# Minibinder variants against a gamma-butyrobetaine hydroxylase-like domain

The target is a gamma-butyrobetaine hydroxylase-like N-terminal domain-containing protein from Chloroflexota.

Target sequence: MALSFRPKRIVASRSKGLLTIEWTDGLSCDYPISGLRAACPCAECRGGHENMGQPGLPEMLEIPIINKASTELVRLEQVGNYAIQLFWKDGHSYGIYSWQYLRELCPEIREES

Starting binder sequence: QDFAARAEDMVRRAREEAEMSRAELRRMLEAQLEPAKNDSHGFIVMHMVPIPGRPGEYLNLMLMFESDEDRRALERIRAEFQ

Structure prediction before any mutation:
């Protein structure tokens, strides 16, 4: 199941404050753009390399961010066939959001243990 | 403004690398414009499209819309495929 899905279409809207992923399996996930910055998986945002690789949790999207420039998305790029890289107005671009991580973050999906 | 050049390049890559037909191109351009019907600027649309003959590889067809002028430019390009 996890290997059989990827984004079909991604729309990031500054006016709505949402990044929406339509997945190939028919699921649609709405991610608050500021929440994606709060959930950035890079070492710097996680507080160190030892915190890399932790799974995504939808609650991470609710962590408040005060600096507006750090939550303004200016560009995204595909990384290989497995991820997107998000570029922020404050110059931060270190987060590589894999398809698996984005599914784990998805508010419309509850993660099973 | 560089948007029209980027949009034309996106169409060229869709035709040449993804081997999209005229009908497929029309549908893709409509999908790129769909968010703009309710939000004419400040958004990015990315489509991941399979590359024929290269299993597991995808072409990224992406545009960033910063103004109504960008939307209108893409509408003019789409008209060529109506």
């Amino acid at each position: 199941m996890a290997l059989s899905f990827r984004p079909k279409r991604i729309v990031a809207s500054r006016s709505k404050g949402l990044l929406t992923i339509e997945w190939t399996d028919g699921l649609s996930c709405d991610y608050p753009i500021s929440g994606l910055r709060a959930a950035c998986p890079c070492a710097e945002c996680r507080g160190g390399h030892e915190n890399m690789g932790q799974p995504g949790l939808p609650e991470m999207l609710e962590i408040p961010i005060i600096n507006k420039a750090s939550t303004e998305l200016v560009r995204l790029e595909q990384v290989g066939n497995y991820a997107i890289q998000l570029f922020w107005k404050d110059g931060h671009s270190y987060g590589i959001y894999s398809w698996q991580y984005l599914r784990e973050l998805c508010p419309e999906i509850r993660e099973e243990s | 403004q560089d948007f029209a050049a980027r949009a034309e390049d996106m169409v060229r890559r869709a035709r040449e690398e993804a081997e999209m037909s005229r009908a497929e191109l029309r549908r893709m351009l409509e999908a790129q414009l769909e968010p703009a019907k309710n939000d004419s600027h400040g958004f990015i649309v990315m489509h991941m499209v399979p590359i024929p003959g290269r299993p597991g590889e995808y072409l990224n067809l992406m545009l960033m819309f910063e103004s109504d002028e960008d939307r209108r430019a893409l509408e003019r390009i789409r008209a060529e495929f109506q």

All structures and effects on binding described here are computed predictions, not measurements.

## The binder's first strand and nearby positions

Q: Is E57D in the starting binder likely to strengthen binding?

A: No, it is predicted to be neutral. Position 57 lies in a binder loop and only grazes target N81 with either side chain, so shortening it while keeping the charge changes little. The starting design remains the template, meaning the best design so far, on which each variant is built and against which it is judged.

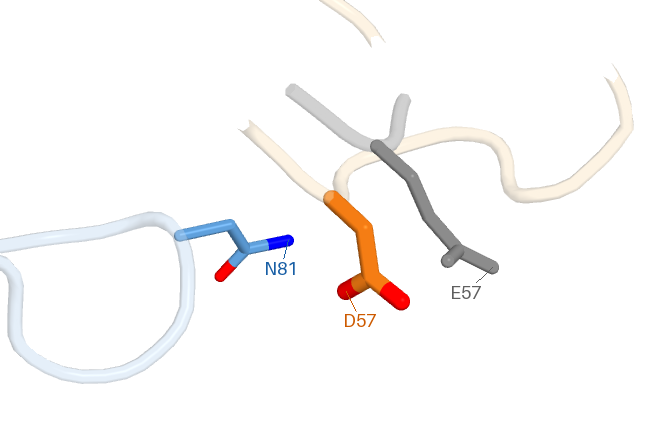
E57D beside target N81, with the old side chain in gray, the new one in orange and target residues in blue. Throughout, dashed lines are the polar contacts of just the one model drawn; the text counts only contacts that most of the models share.

Q: Give a verdict on M46Y: is predicted binding tighter, looser or the same?

A: Looser. M46, in the binder's first strand, hydrogen-bonds backbone to backbone with target I10 and rests against target I10 and L76. Tyrosine keeps these contacts, and binder N60 even gains a hydrogen bond to target Q78, so the contacts do not explain the decline. A rigid ring may suit this aliphatic patch less well than flexible methionine. The template keeps M46.

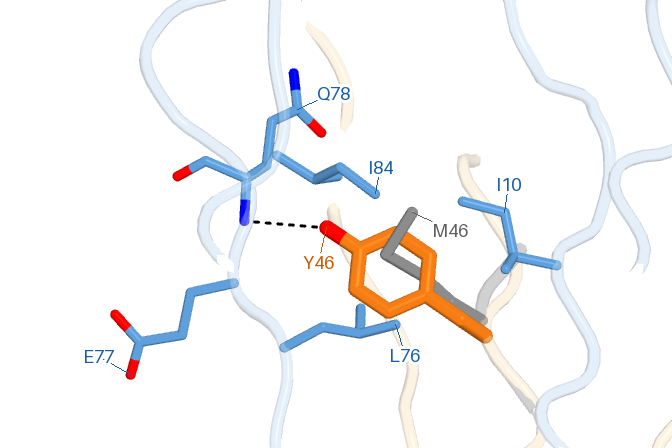
M46Y with target I10, L76, E77, Q78 and I84.

Q: Classify the modelled effect of G42D on affinity: enhancing, neutral or detrimental?

A: Enhancing. Glycine at this end of the first strand offers target R14 only backbone hydrogen bonding. Aspartate preserves that, lies against the arginine and forms a salt bridge with it. Pairing opposite charges plausibly accounts for the gain in this background, and G42D enters the template.

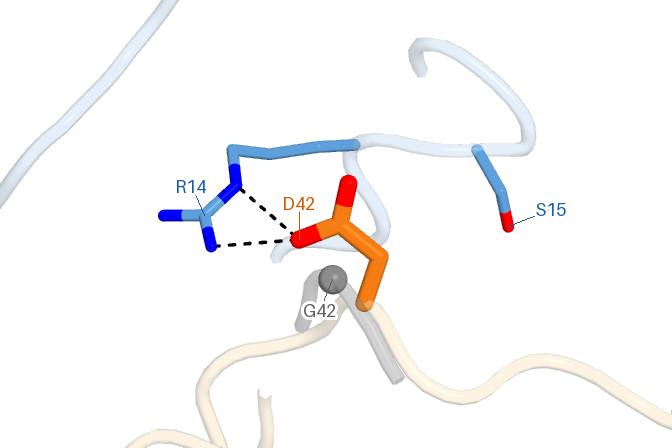
G42D with target R14 and S15.

Q: What is the expected affinity change for the variant combining A31Q, I44M and H47E?

A: A large decrease. In the template, the backbone of A31 in the second helix hydrogen-bonds to target R9, and H47 in the first strand leans on the same arginine. Binder I44 pairs with the backbone of target A12 and contacts target L76. The variant cannot be placed reliably on the target, so its contacts are unknown, and no single substitution can be blamed. The template is unchanged.

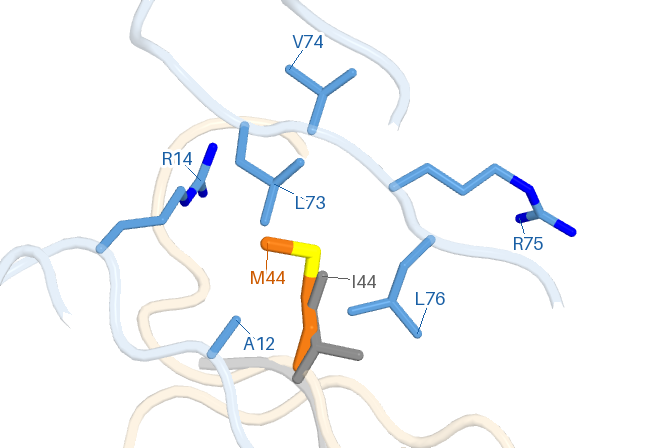
I44M with target A12, R14 and L73 through L76.

Q: Is predicted binding preserved, improved or reduced following V45R?

A: Greatly reduced. V45 sits in the middle of the first strand against target V11, a match of small hydrophobic side chains that both favor strands. With arginine, no dependable binding arrangement emerges. A long, positive side chain probably fits poorly against that valine and may also be repelled by nearby target R9. V45 stays.

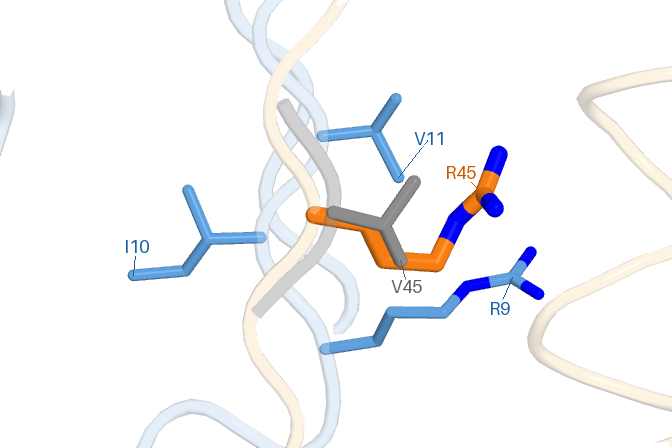
V45R with target R9, I10 and V11.

Q: Is M46I likely to strengthen binding?

A: No, it is predicted to weaken it. Isoleucine retains the backbone pairing with target I10 and the contact with target L76, but no longer nestles against I10. Binder M62 also loses touch with target L76. Although isoleucine is hydrophobic, its shorter, branched shape seems unable to span the patch as methionine does. The substitution is dropped.

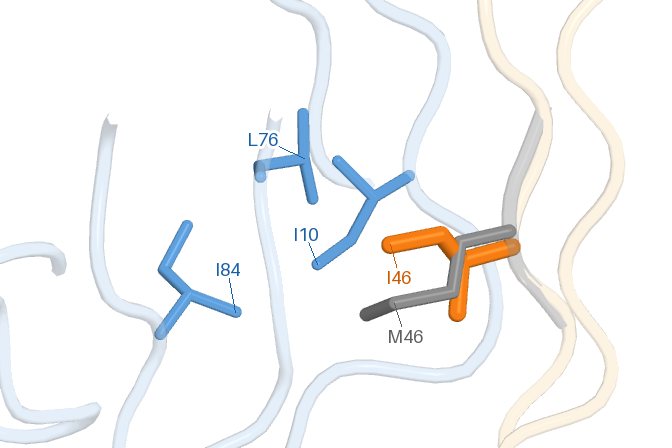
M46I with target I10, L76 and I84.

Q: Give a verdict on M48L: is modelled binding tighter, looser or the same?

A: Tighter. At this end of the first strand, both residues sit against target P7 and W99 and make backbone hydrogen bonds to target R6 and K8. The unchanged contacts leave the gain unexplained, though leucine may fill the same hydrophobic site with less flexibility to lose on binding. M48L joins G42D in the template.

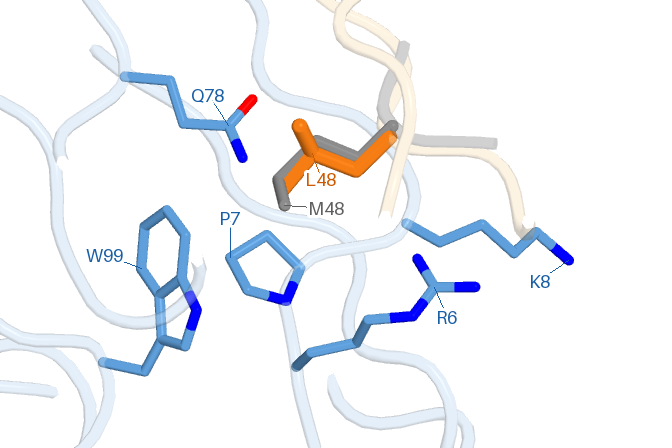
M48L with target R6, P7, K8, Q78 and W99.

## Around target S13 to K16, and the flanking contacts

Q: Classify the predicted effect of E34Y, N38D and I44Y together: enhancing, neutral or detrimental?

A: Strongly detrimental. In the second helix, E34 gives up a salt bridge to target R9, and its replacement finds no lasting partner. Loop residue 38, which only brushed target K16, now lies against it and hydrogen-bonds to target S15.

Binder Y44 keeps its backbone pairing with target A12 but leaves target L76 to rest on A12, V74 and R75, hydrogen-bonding to the backbone of the last two. Binder M62 loses L76 as well. The new contacts may fail to repay the lost salt bridge and hydrophobic cover, but the substitutions cannot be judged separately. None is kept.

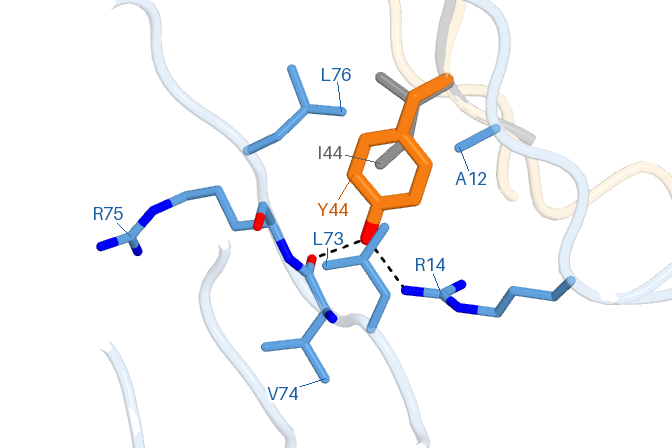
I44Y with target A12, R14 and L73 through L76.

Q: What is the expected affinity change when D42L, M46L and Y58F are combined?

A: A large decrease. L42 stays against target R14 but cannot form the salt bridge. M46 reaches target I10, L76 and I84 in this template, whereas L46 reaches only I10. In the second strand, F58 still lies against target R6 and N81, but the backbone hydrogen bond to N81 disappears. Each position gives something up, and their shares of the decline are unknown. The template stands.

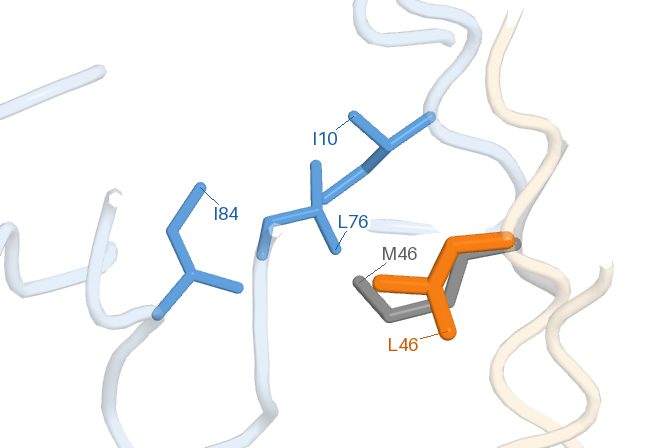
M46L with target I10, L76 and I84.

Q: Is computed binding preserved, improved or reduced following D42W?

A: Reduced. Tryptophan maintains the backbone bond and side-chain contact with target R14 and extends to target L73 and V74, while binder I44 picks up target R75. The salt bridge is gone, however. A bulky ring apparently offers too little here to replace it, despite touching more of the target. The template keeps D42.

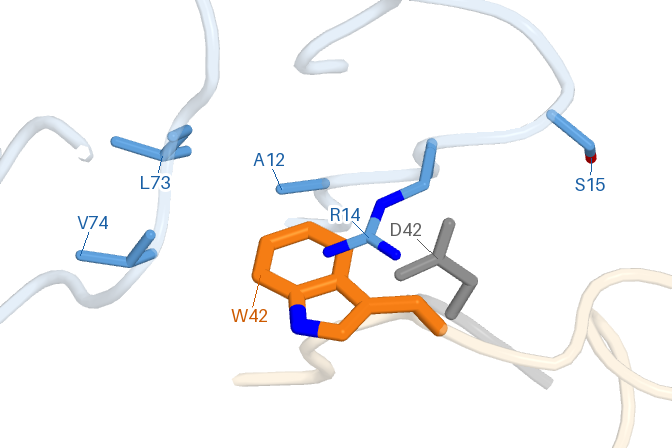
D42W with target A12, R14, S15, L73 and V74.

Q: Is E57T likely to strengthen binding?

A: No, the prediction is about neutral. Threonine removes the negative charge from this loop position and, like glutamate, only skims target N81. Taken with E57D, this suggests that neither length nor charge matters much here. The substitution is not carried forward.

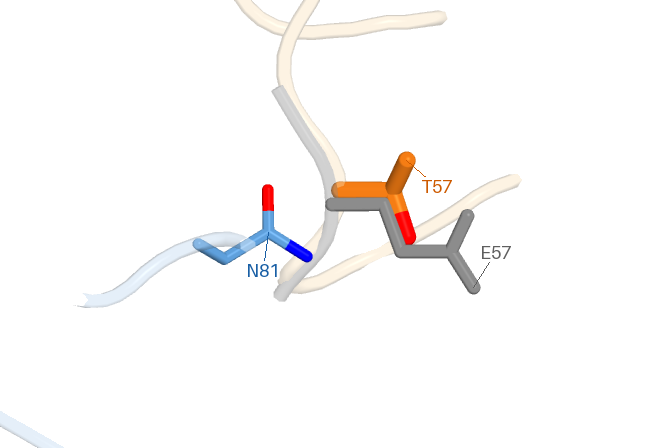
E57T beside target N81.

Q: Give a verdict on D42L alone: is predicted binding tighter, looser or the same?

A: Looser. Leucine loses both the salt bridge and the backbone bond to target R14 and settles against target S13. Its binder neighbor F43 now pairs with the backbone of target A12 and touches target A12 and R14, while binder N60 and M62 lose target Q78 and L76, respectively. This suggests that the strand sits differently, with effects well beyond the substituted residue. The template is unchanged.

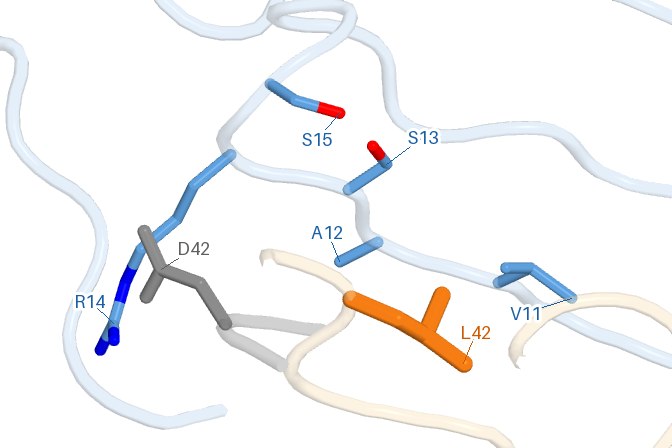
D42L with target V11 through S15.

Q: Classify the modelled effect of A31E, D42G and F43L together: enhancing, neutral or detrimental?

A: Enhancing. E31 keeps the helix's backbone hydrogen bond to target R9, and L43 rests on target S13 as phenylalanine did. Returning to G42 sacrifices the salt bridge and side-chain contact with target R14 but preserves the backbone pairing. Elsewhere, binder I44 gains target R75 and binder L48 gains target Q78.

The strand may seat better as a whole, and an acidic residue near target R9 may help. Since G42D alone is favorable in the starting design, glycine is not necessarily a source of this gain, and the credit belongs to the combination. All three substitutions enter the template.

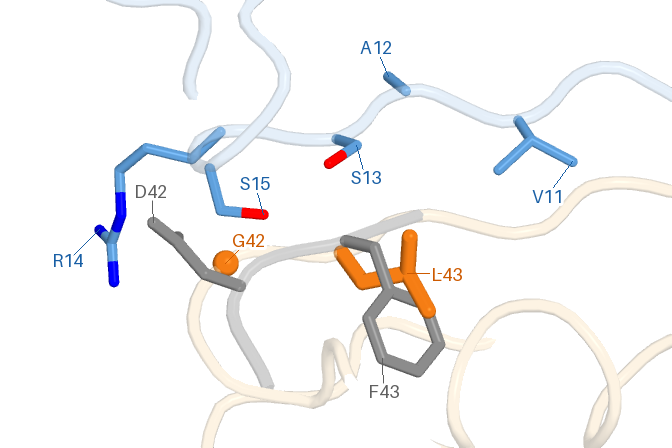
D42G and F43L with target V11 through S15.

## The second helix and the patch around target L76

Q: What is the expected affinity change for the P35A variant?

A: None to speak of. P35, in the second helix, rests on target V11, which the smaller alanine hardly reaches. Binder E31, E34 and V45 lose their contacts with target R9, while binder E66 gains a salt bridge to target R14. These changes may offset each other, or the helix contacts may contribute only modestly. The template keeps P35.

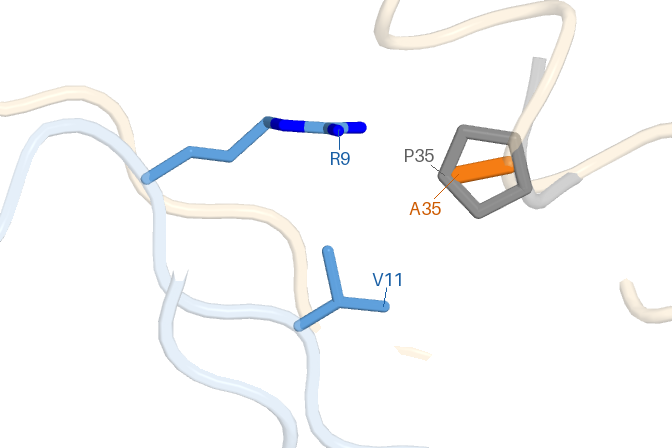
P35A with target R9 and V11.

Q: Is predicted binding preserved, improved or reduced when M46I is made in the current template?

A: Reduced. Isoleucine again holds the backbone bond to target I10 and the contact with target L76 while losing the side-chain contact with I10. This time binder I44 and L48 also let go of target R75 and Q78, respectively. The same outcome in two backgrounds supports the inference that reach matters at position 46. Methionine stays.

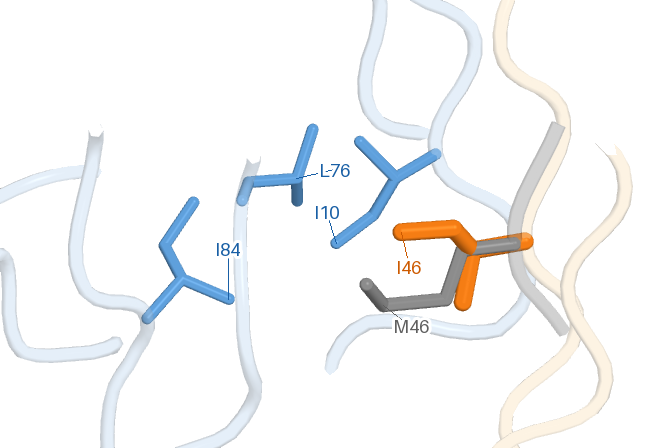
M46I in the current template, with target I10, L76 and I84.

Q: Is E31D likely to strengthen binding?

A: No, it is expected to be neutral. This helix position hydrogen-bonds to target R9 through its backbone, which aspartate does too, and the negative charge is conserved. Binder I44 loses contact with target R75 at no evident cost. E31 remains in the template.

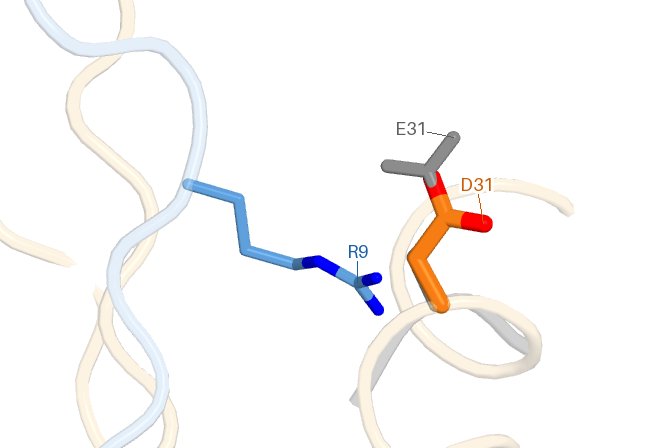
E31D beside target R9.

Q: Give a verdict on M46Q: is modelled binding tighter, looser or the same?

A: Much looser. Glutamine is about as long as methionine and keeps both the backbone pairing and the contacts with target I10 and L76. Nearby, binder L48 trades target P7 for I10, and binder I44 loses target R75. The likeliest cost is chemical: a polar amide pressed against hydrophobic side chains sheds water without finding hydrogen-bond partners. Reach alone appears insufficient, and M46 is retained.

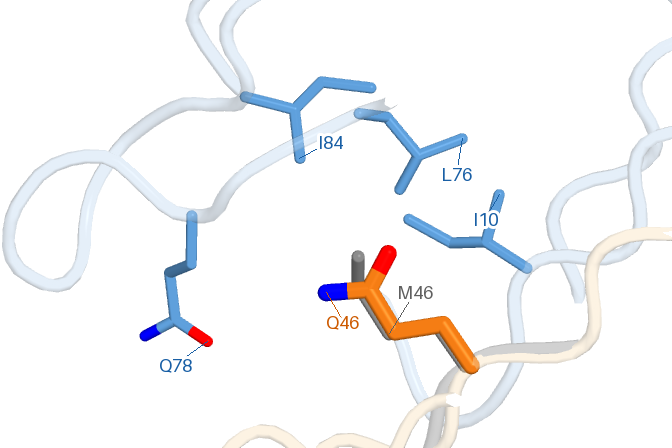
M46Q with target I10, L76, Q78 and I84.

Q: Classify the predicted effect of M64I on affinity: enhancing, neutral or detrimental?

A: Neutral. Position 64, in the second strand, makes only glancing contact with target V74 as either residue. The exchange that is costly at position 46 is tolerated here, probably because this side chain lies at the fringe of the interface. The template is unchanged.

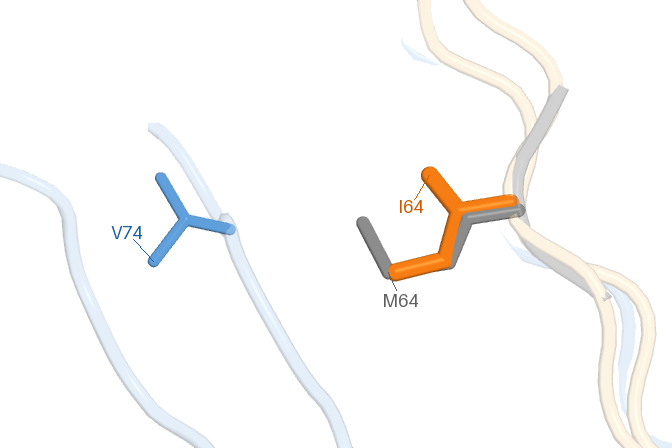
M64I beside target V74.

## The whole interface

The best design carries A31E, F43L and M48L, with position 42 back at its original glycine. It is predicted to bind far better than the start, and its interface is modelled with confidence.

Final binder sequence: QDFAARAEDMVRRAREEAEMSRAELRRMLEEQLEPAKNDSHGLIVMHLVPIPGRPGEYLNLMLMFESDEDRRALERIRAEFQ

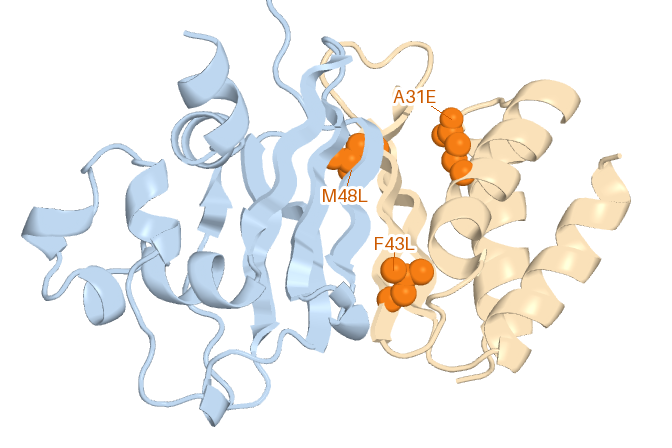
The final complex, with the target in pale blue, the binder in pale orange and the side chains that differ from the start as orange spheres.

The predictions favor a binder strand that pairs along the target's own, with binder positions 42, 44, 46 and 48 hydrogen-bonding to the backbones of target R14, A12, I10 and K8. Position 46 appears to need a long, flexible, nonpolar side chain spanning target I10 and L76, and methionine outperforms tyrosine, isoleucine and especially glutamine. Leucine is preferred to methionine at 48, against target P7 and W99, and a small hydrophobic residue suits 45, against target V11. Isoleucine at 44 covers target L76, although its alternatives appear only in combinations.

Position 42 favors aspartate paired with target R14, or glycine in the company of E31 and L43. Around the strand, binder E34 forms a salt bridge with target R9, binder D39 hydrogen-bonds to target S13 and S15, and binder Y58 engages target R6 and N81, though no variant isolates these residues. Positions 35, 57 and 64 tolerate the substitutions tried, and 31 accepts either acidic residue.

The predictions disfavor large hydrophobic residues at 42, arginine at 45, and polar, aromatic or branched residues at 46. They reward side chains that match the local shape and chemistry of the target more than those that simply touch more of it.